# Mutations at a nanobody interface with a regulator of competence-specific genes

## The target surface

The binder, a nanobody, covers a patch of loops and strands on its target, the regulator protein of competence-specific genes. All structures and changes in binding described here are computed, not measured in the laboratory.

Target sequence: MDNAAIEEMFETLGPITIRRMFGGKGIYCDGVILAVEVNGEILLKGDAETAPALEEAGARQWAYDGKGKPVKMPYWSIPDSAYDDPDEMARWVKLAYTAALRAKK

Starting binder sequence: QVQLVESGGGMVQPGGSLRLSCAASGFTFDDYYESWVRRAPGKGPEWVSTIFEDLGFTSYAESVEGRFTISRDNAKNTLYLQMNSLKPEDTALYYCAKHVVKDWKVSEYYWGQGTQVTVSS

A model of the two together, with the target as the first chain:
């Protein structure tokens, strides 16, 4: 996904920063990472507070296979319905930012 | 030449604490994650903890959750493992590892020589 499309997707948070990492992208607001791009797909940061709603809406938690045994990462796919609903997308993006702030500590 | 050197091991009573360090030299990769792995006598390697600093992610084996804390000092390029409430079952040789990632796949990895932790009365 190109940077302009990412900036539009996250527009409601205000200014974001996109940085290359691991061959994909990291998406930051106010210096905290809240999303990543992996193989062309945007994954949103989540935690125990946001994961139930994400999974109920059909999101999948990222299982990273770094050495042959998957590790559950604190990032979820975006529910498919959000891609056709800008207000829903904005809600998921805001929840990702709140999860990122909680993880910052 | 990449070298990883663990330190901070030793003998300690049950309930005690130790802090392990892993110092790196010659390591210049930007995209990597780090872990601690331990090997108890007569057993295979056991994963202890992982830190993906750039993703804001840490993870722990269930057996150490709540007792051990993985962290980094980026200015010193040093990885730490704070071990509290140590048990005899934590007795092992502890290794640090750095896993270089390219296109979300491990392309290279480096290990230290290990530091011995012995927990006994």
């Amino acid at each position: 996904m190109d940077n302009a499309a990412i900036e539009e997707m996250f527009e409601t948070l205000g200014p974001i920063t996109i940085r290359r990492m691991f061959g994909g992208k990291g998406i930051y607001c106010d210096g905290v990472i809240l999303a990543v791009e992996v193989n062309g797909e945007i994954l949103l940061k989540g935690d125990a507070e946001t994961a139930p709603a994400l999974e109920e809406a059909g999101a999948r938690q990222w299982a990273y296979d770094g050495k042959g045994k998957p590790v559950k990462m604190p990032y979820w796919s975006i529910p498919d319905s959000a891609y056709d609903d800008p207000d829903e997308m904005a809600r998921w993006v805001k929840l990702a930012y709140t999860a990122a702030l909680r993880a910052k500590k | 030449q990449v070298q990883l050197v663990e330190s901070g091991g030793g003998m300690v009573q049950p309930g005690g604490s130790l802090r392990l360090s892993c110092a790196a030299s010659g390591f210049t990769f930007d995209d990597y994650y780090e872990s601690w792995v331990r090997r108890a006598p007569g057993k295979g390697p056991e994963w202890v903890s992982t830190i993906f600093e750039d993703l804001g992610f840490t993870s722990y084996a269930e057996s150490v959750e709540g007792r051990f804390t993985i962290s980094r000092d980026n200015a010193k390029n040093t990885l730490y493992l704070q071990m509290n409430s140590l048990k005899p079952e934590d007795t092992a040789l502890y290794y640090c590892a750095k896993h270089v990632v390219k296109d979300w796949k491990v392309s290279e990895y480096y290990w230290g020589q290990g530091t011995q932790v012995t927990v006994s009365s």

Numbering runs sequentially along each chain and follows no antibody scheme. In the starting design, target Phe22 meets all three of the nanobody's binding loops: Asp31 in CDR1, Phe52, Asp54 and Leu55 in CDR2, and Val101, Asp103 and Trp104 in CDR3. The binder also lies against target Tyr64 and Met73, and its CDR2 backbone hydrogen-bonds to target Lys45 and Tyr75. Each variant is made from, and compared with, the best design so far, called the template.

## CDR2 and CDR1 around target Phe22

The Phe52→Tyr/Asp54→Val variant is set against the starting template, and its predicted binding is far inferior. Binder Phe52 originally rests against target Phe22, Tyr64 and Met73, and binder Asp54 also touches that phenylalanine. The variant cannot be placed reliably, so the effects of adding a hydroxyl and replacing a carboxylate with a branched hydrocarbon remain unresolved.

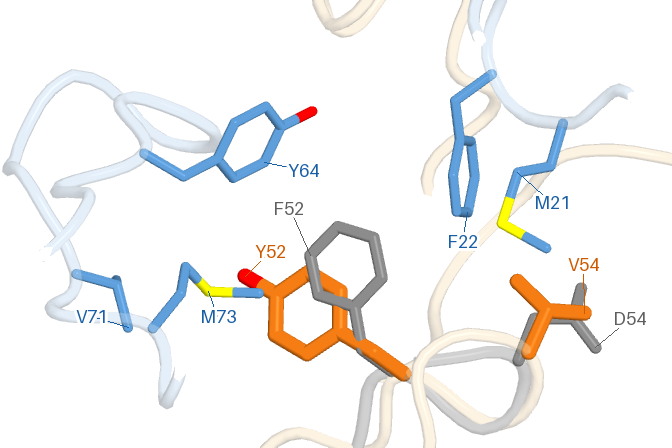
Phe52→Tyr/Asp54→Val is shown with old side chains in gray, new ones in orange, and target residues, including Phe22, Tyr64 and Met73, in blue. Only one of the repeated predictions is pictured each time, with dashes for its possible hydrogen bonds; only those that persist from model to model count as bonds in the text.

After Asp31→Tyr, the predicted affinity is much lower. Binder Asp31 lies against target Met21 and Phe22 and hydrogen-bonds to the latter's backbone. No dependable complex emerges with tyrosine, whose long ring plausibly cannot reproduce that short polar link.

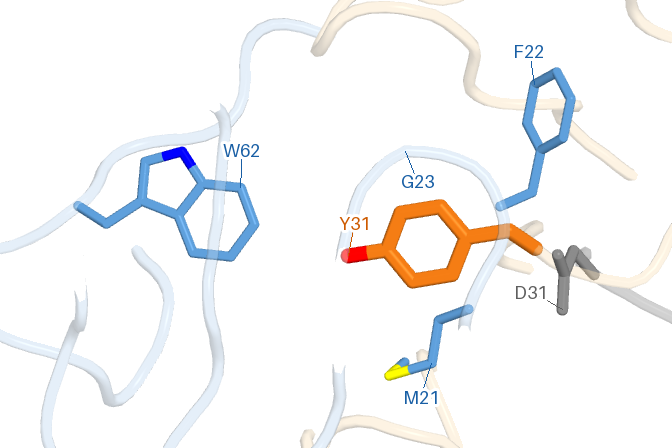
Asp31→Tyr is shown beside target Met21, Phe22, Gly23 and Trp62.

The Asp31→Phe variant is expected to bind far worse. Its position on the target is uncertain, but a phenyl ring cannot take over the hydrogen bond to the backbone of target Phe22. Having hydrophobic neighbors apparently does not make this a site for an aromatic residue.

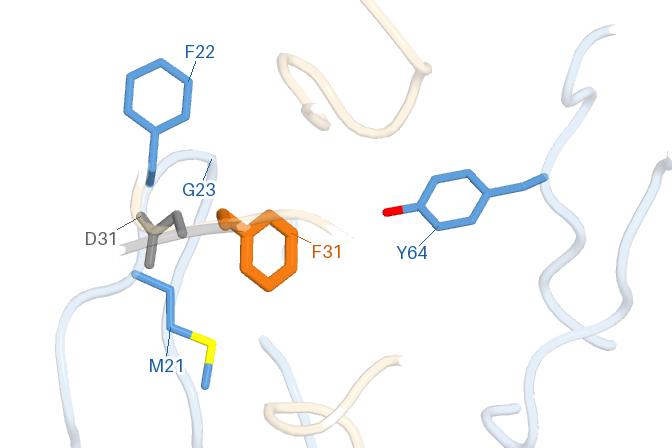
Asp31→Phe is shown with target Met21, Phe22, Gly23 and Tyr64.

## Along the target Tyr64 loop

With Val106→Pro, the binder is predicted to engage the target about as before. Proline touches target Gly66 just as valine does, while the backbone hydrogen bond from binder Trp104 to target Tyr64 disappears. The template keeps valine.

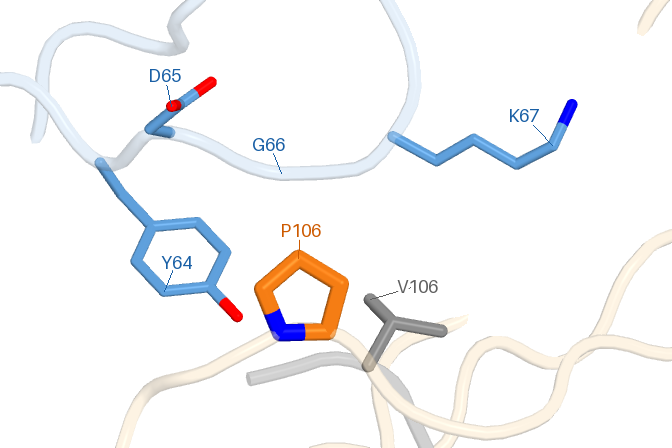
Val106→Pro is shown next to target Tyr64, Asp65, Gly66 and Lys67.

In terms of modelled binding, Tyr33→Val is a step backward. Tyrosine leans on target Tyr64, whereas the shorter valine meets target Phe22. Binder Asp54 and Leu55 lose their contacts with that phenylalanine, and binder Trp104 loses its backbone bond to target Tyr64, suggesting a disturbance that spreads beyond CDR1.

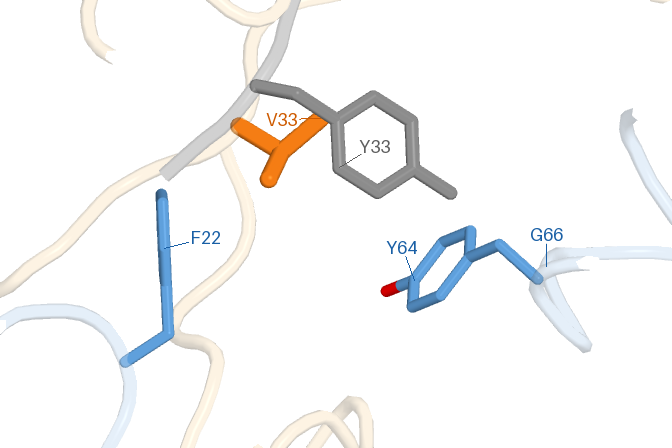
Tyr33→Val is shown with target Phe22, Tyr64 and Gly66.

Compared with the template, the Leu55→Ile/Lys105→Trp variant has far poorer computed binding. Binder Leu55 ordinarily contacts target Phe22 and bonds through its backbone to target Lys45 and Tyr75, while binder Lys105 only grazes target Tyr64. Branching nearer the backbone could distort CDR2, but no trustworthy arrangement is obtained, and neither mutation can be singled out.

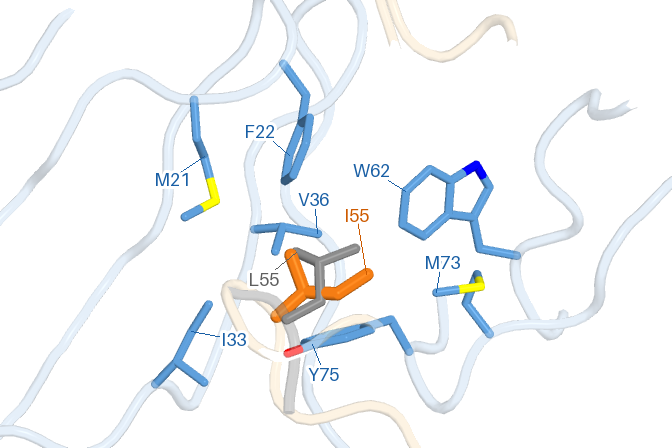
Leu55→Ile is shown among target residues including Phe22, Ile33, Met73 and Tyr75.

## The aromatic cluster and its neighbors

After Phe52→Trp, the predicted affinity is higher. Tryptophan keeps the same partners as phenylalanine, target Phe22, Tyr64 and Met73, and its broader ring probably fills the space among these largely nonpolar side chains more completely. This variant becomes the template.

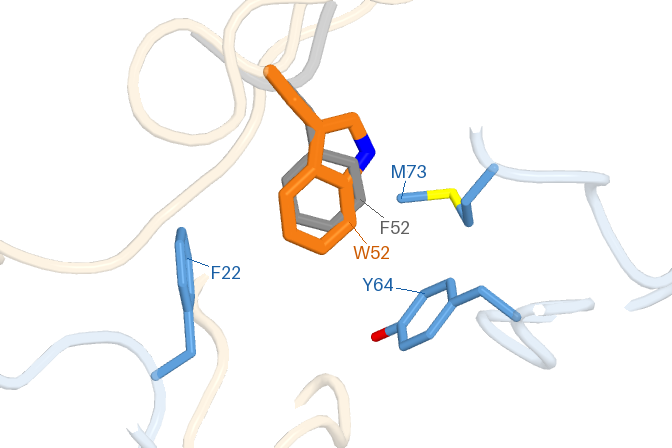
Phe52→Trp is shown with target Phe22, Tyr64 and Met73.

The Asp31→Ile variant is expected to bind much more weakly than the new template. Isoleucine is closer to aspartate in size than the aromatics are, yet it too yields no reliable complex. This points to the loss of the carboxylate and its bond to the target Phe22 backbone, more than to bulk alone.

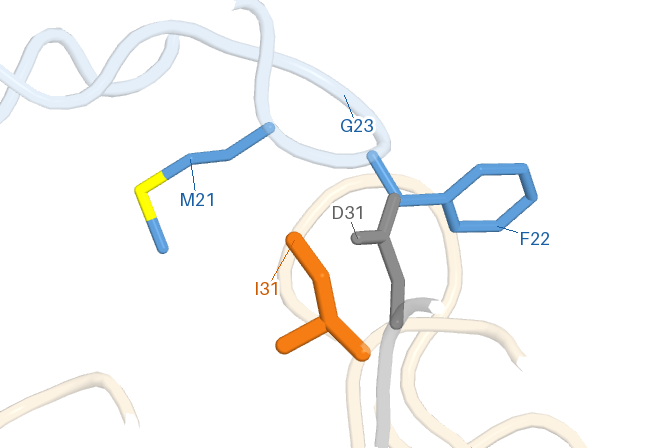
Asp31→Ile is shown beside target Met21, Phe22 and Gly23.

Carrying Trp52→His, the binder is predicted to bind less readily. Histidine still touches target Phe22, Tyr64 and Met73, and adds a hydrogen bond to the tyrosine. Binder Leu55 trades target Phe22 for Tyr75, and target Tyr64 gains a contact with binder Val101 but loses its bond to the backbone of binder Trp104. The new polar link seemingly cannot compensate for a smaller ring.

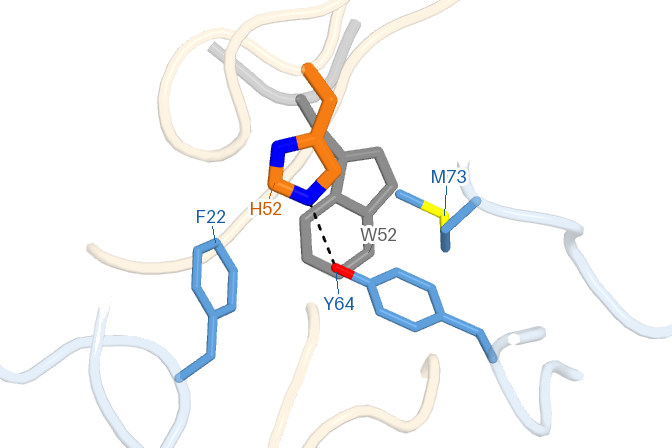
Trp52→His is shown with target Phe22, Tyr64 and Met73.

## CDR3 and the adjoining edge of CDR1

For predicted binding, Trp104→Met is a large setback. Binder Trp104 rests on target Phe22, Val38 and Trp62, and its backbone bonds to target Tyr64 and to the main chain of target Phe22. Methionine leaves the binder's placement unresolved, perhaps because a flexible chain, although hydrophobic, cannot stand in for a rigid, flat indole.

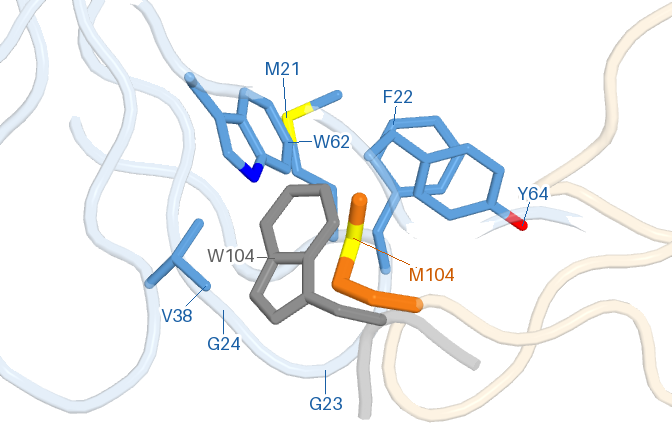
Trp104→Met is shown among target residues including Phe22, Val38, Trp62 and Tyr64.

Set against the template, the Lys105→Trp variant shows inferior computed binding. Lysine only brushes target Tyr64, and tryptophan makes merely glancing contact with target Tyr64 and Asp65. The ring appears to find no pocket, although such faint contacts do not explain the decline.

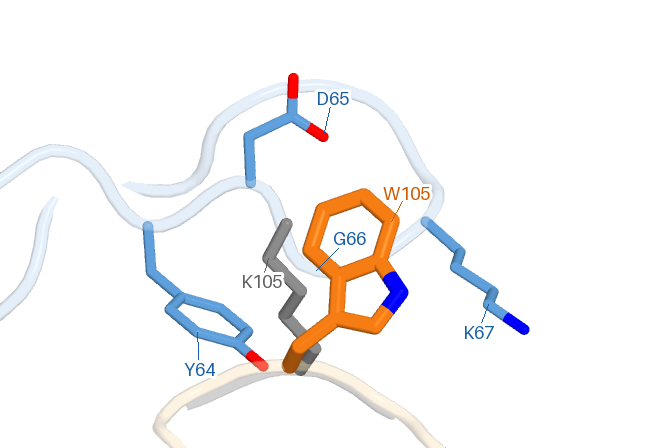
Lys105→Trp is shown next to target Tyr64, Asp65, Gly66 and Lys67.

After Tyr33→Gly, the modelled affinity is far lower. Binder Tyr33 scarcely reaches target Tyr64 in this template, yet the glycine variant has no well-defined placement. Direct contact does not account for so large an effect, and the ring may instead support the binder's own loops.

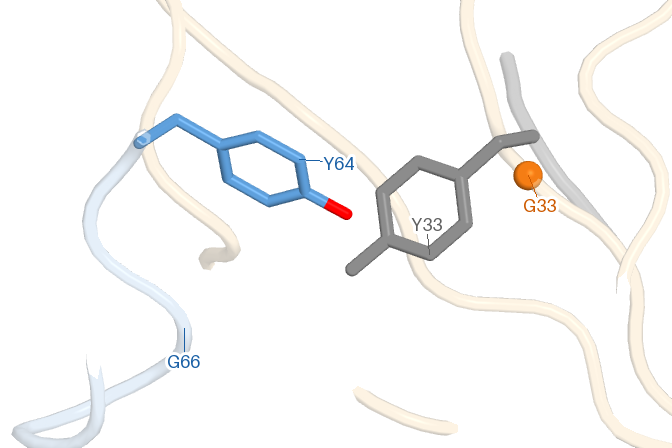
Tyr33→Gly is shown with target Tyr64 and Gly66.

The Tyr33→Phe/Trp104→Val variant is expected to bind far worse. It removes a hydroxyl from a residue that skims target Tyr64, along with the indole that covers target Phe22, Val38 and Trp62, and no credible complex results. The methionine variant makes the missing indole the likelier cause, but the two mutations are not separated here.

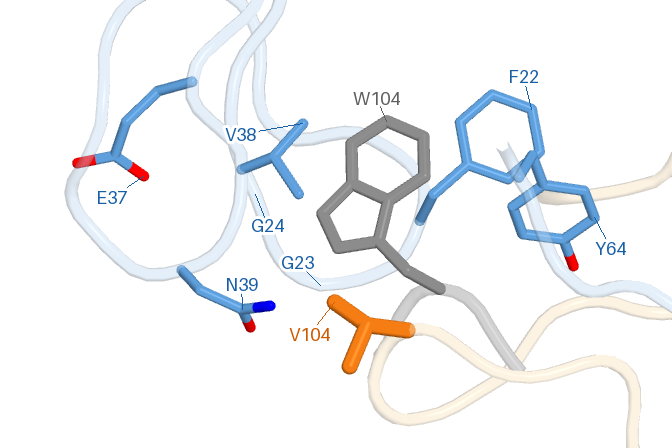
Trp104→Val is shown with the variant laid onto the earlier design's pose, near target Phe22, Glu37, Val38 and Tyr64.

With Val106→Pro, now made alongside Trp52, the binder is predicted to bind more readily. Valine only skirts target Tyr64 and Gly66 in this template, whereas proline settles against the glycine, although binder Trp104 again loses its backbone bond to target Tyr64. Proline may stiffen CDR3 in a shape that suits binder Trp52, since the same mutation is neutral with Phe52. The template now carries both Trp52 and Pro106.

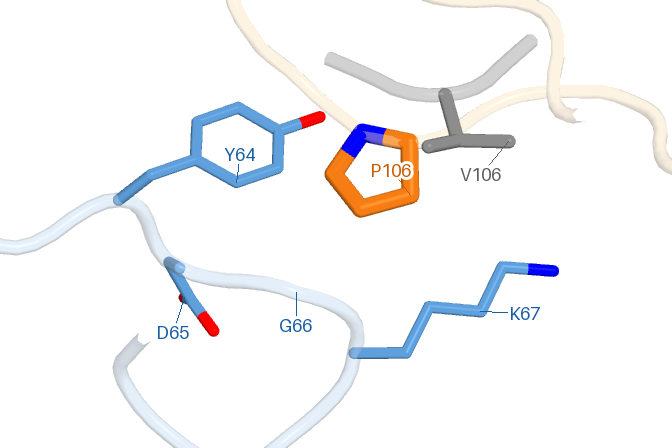
Val106→Pro is shown beside target Tyr64, Asp65, Gly66 and Lys67.

In terms of computed binding, Trp104→Tyr is a long step backward. Tyrosine preserves both the main-chain bond with target Phe22 and the contacts with target Phe22, Val38 and Trp62, so its partners do not explain the loss. A smaller, more polar ring may simply cover them less well.

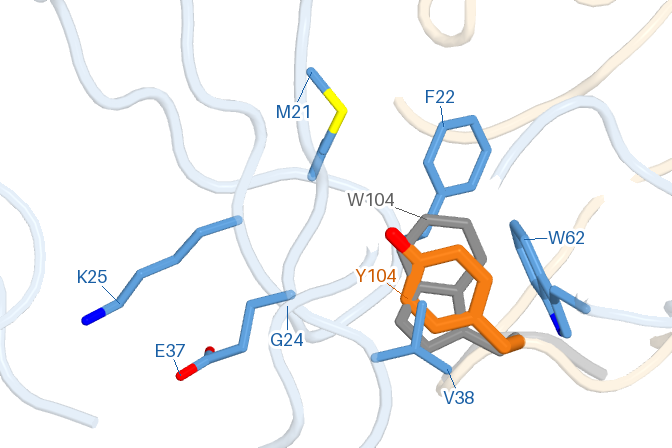
Trp104→Tyr is shown among target residues including Phe22, Glu37, Val38 and Trp62.

## CDR1 beside target Met21

The Asp31→Ile mutation is tested against the Pro106 template, and predicted binding is again far inferior. In this template the aspartate still touches target Met21 and Phe22 and bonds to the latter's backbone. With isoleucine the binder cannot be positioned with confidence, so the altered CDR3 does not seem to relieve the need for aspartate.

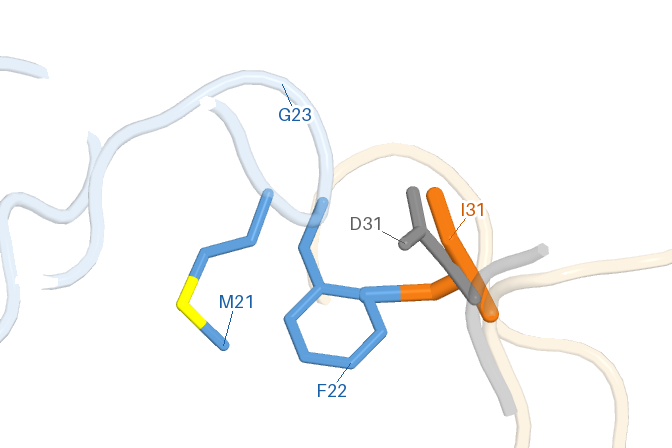
Asp31→Ile is shown with target Met21, Phe22 and Gly23.

After Asp31→Phe/Tyr32→Trp, the expected affinity is much lower. The pair removes the aspartate's bond to target Phe22 and enlarges binder Tyr32, which hardly meets that residue. The resulting geometry is uncertain. Asp31→Phe alone has a similar effect on the starting design, so little can be concluded about tryptophan at position 32.

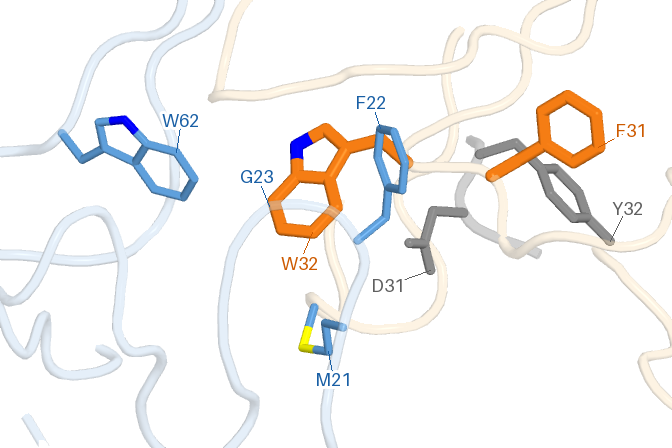
Asp31→Phe/Tyr32→Trp is shown beside target Met21, Phe22, Gly23 and Trp62.

## The CDR2 side of the interface

The Gly56→Asp/Asp103→Asn variant is predicted to bind better. Binder Asp56 retains glycine's backbone bond to target Lys45, and its side chain reaches target Ile33 and forms a salt bridge with target Lys104. Binder Asn103 keeps the aspartate's main-chain bond with target Phe22.

Elsewhere, binder Leu55 gains contact with target Tyr75, binder Trp104 reaches target Val36 and bonds to the backbone of target Glu37, and binder Asp54 parts from target Met21. The charge pair is a plausible source of the gain, but neither mutation is tested alone. Both enter the template.

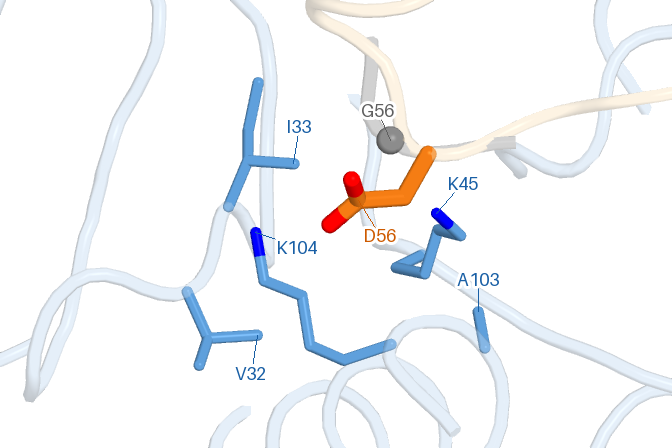
Gly56→Asp is shown among target residues including Ile33, Lys45 and Lys104.

With the reversion Trp52→Phe, the binder is expected to bind far less readily. Phenylalanine holds on to target Tyr64 and Met73 but no longer reaches target Phe22, while binder Phe57 picks up target Val71. This supports the inference that the larger ring spans the cluster better, and the template keeps tryptophan.

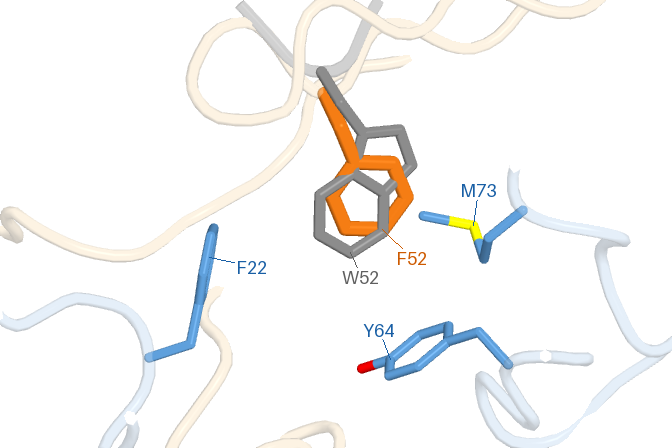
Trp52→Phe is shown with target Phe22, Tyr64 and Met73.

## The interface as a whole

The best design carries Phe52→Trp/Gly56→Asp/Asp103→Asn/Val106→Pro. Its predicted binding is far better than that of the starting design, and its interface is modelled with confidence.

Final binder sequence: QVQLVESGGGMVQPGGSLRLSCAASGFTFDDYYESWVRRAPGKGPEWVSTIWEDLDFTSYAESVEGRFTISRDNAKNTLYLQMNSLKPEDTALYYCAKHVVKNWKPSEYYWGQGTQVTVSS

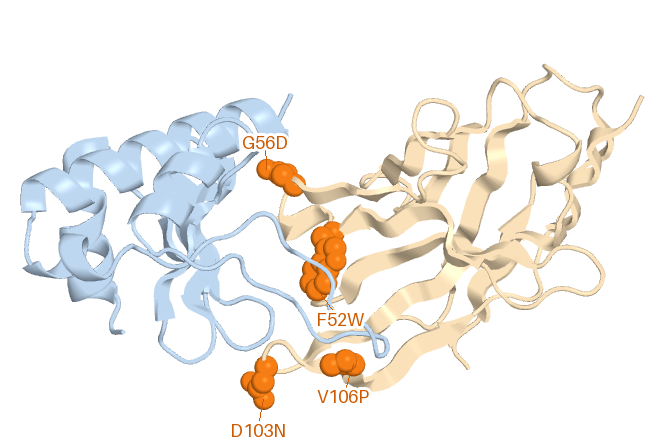
The whole final complex is shown with the target in pale blue, the binder in pale orange, and side chains that differ from the start as orange spheres.

The predictions favor a binder that surrounds target Phe22 with broad rings while hydrogen-bonding to its backbone. Binder positions 31, 52 and 104 appear to carry the interface. Position 31 calls for aspartate, which bonds to that backbone. Position 52 does best with tryptophan, bridging target Phe22, Tyr64 and Met73, and position 104 with another tryptophan, lying across target Phe22, Val36, Val38 and Trp62.

At the margins, the predictions favor binder Pro106 against target Gly66 once Trp52 is present, and binder Asp56 opposite target Lys104, a choice supported only together with binder Asn103. They also favor keeping binder Tyr33 and Lys105 despite their slight contacts, while the case for binder Asp54 and Leu55 rests only on double mutations. They disfavor aromatic or branched hydrophobic residues at binder position 31, small residues at 33, tryptophan at 105, and smaller substitutes for the tryptophans at 52 and 104, even ones that touch the same target residues.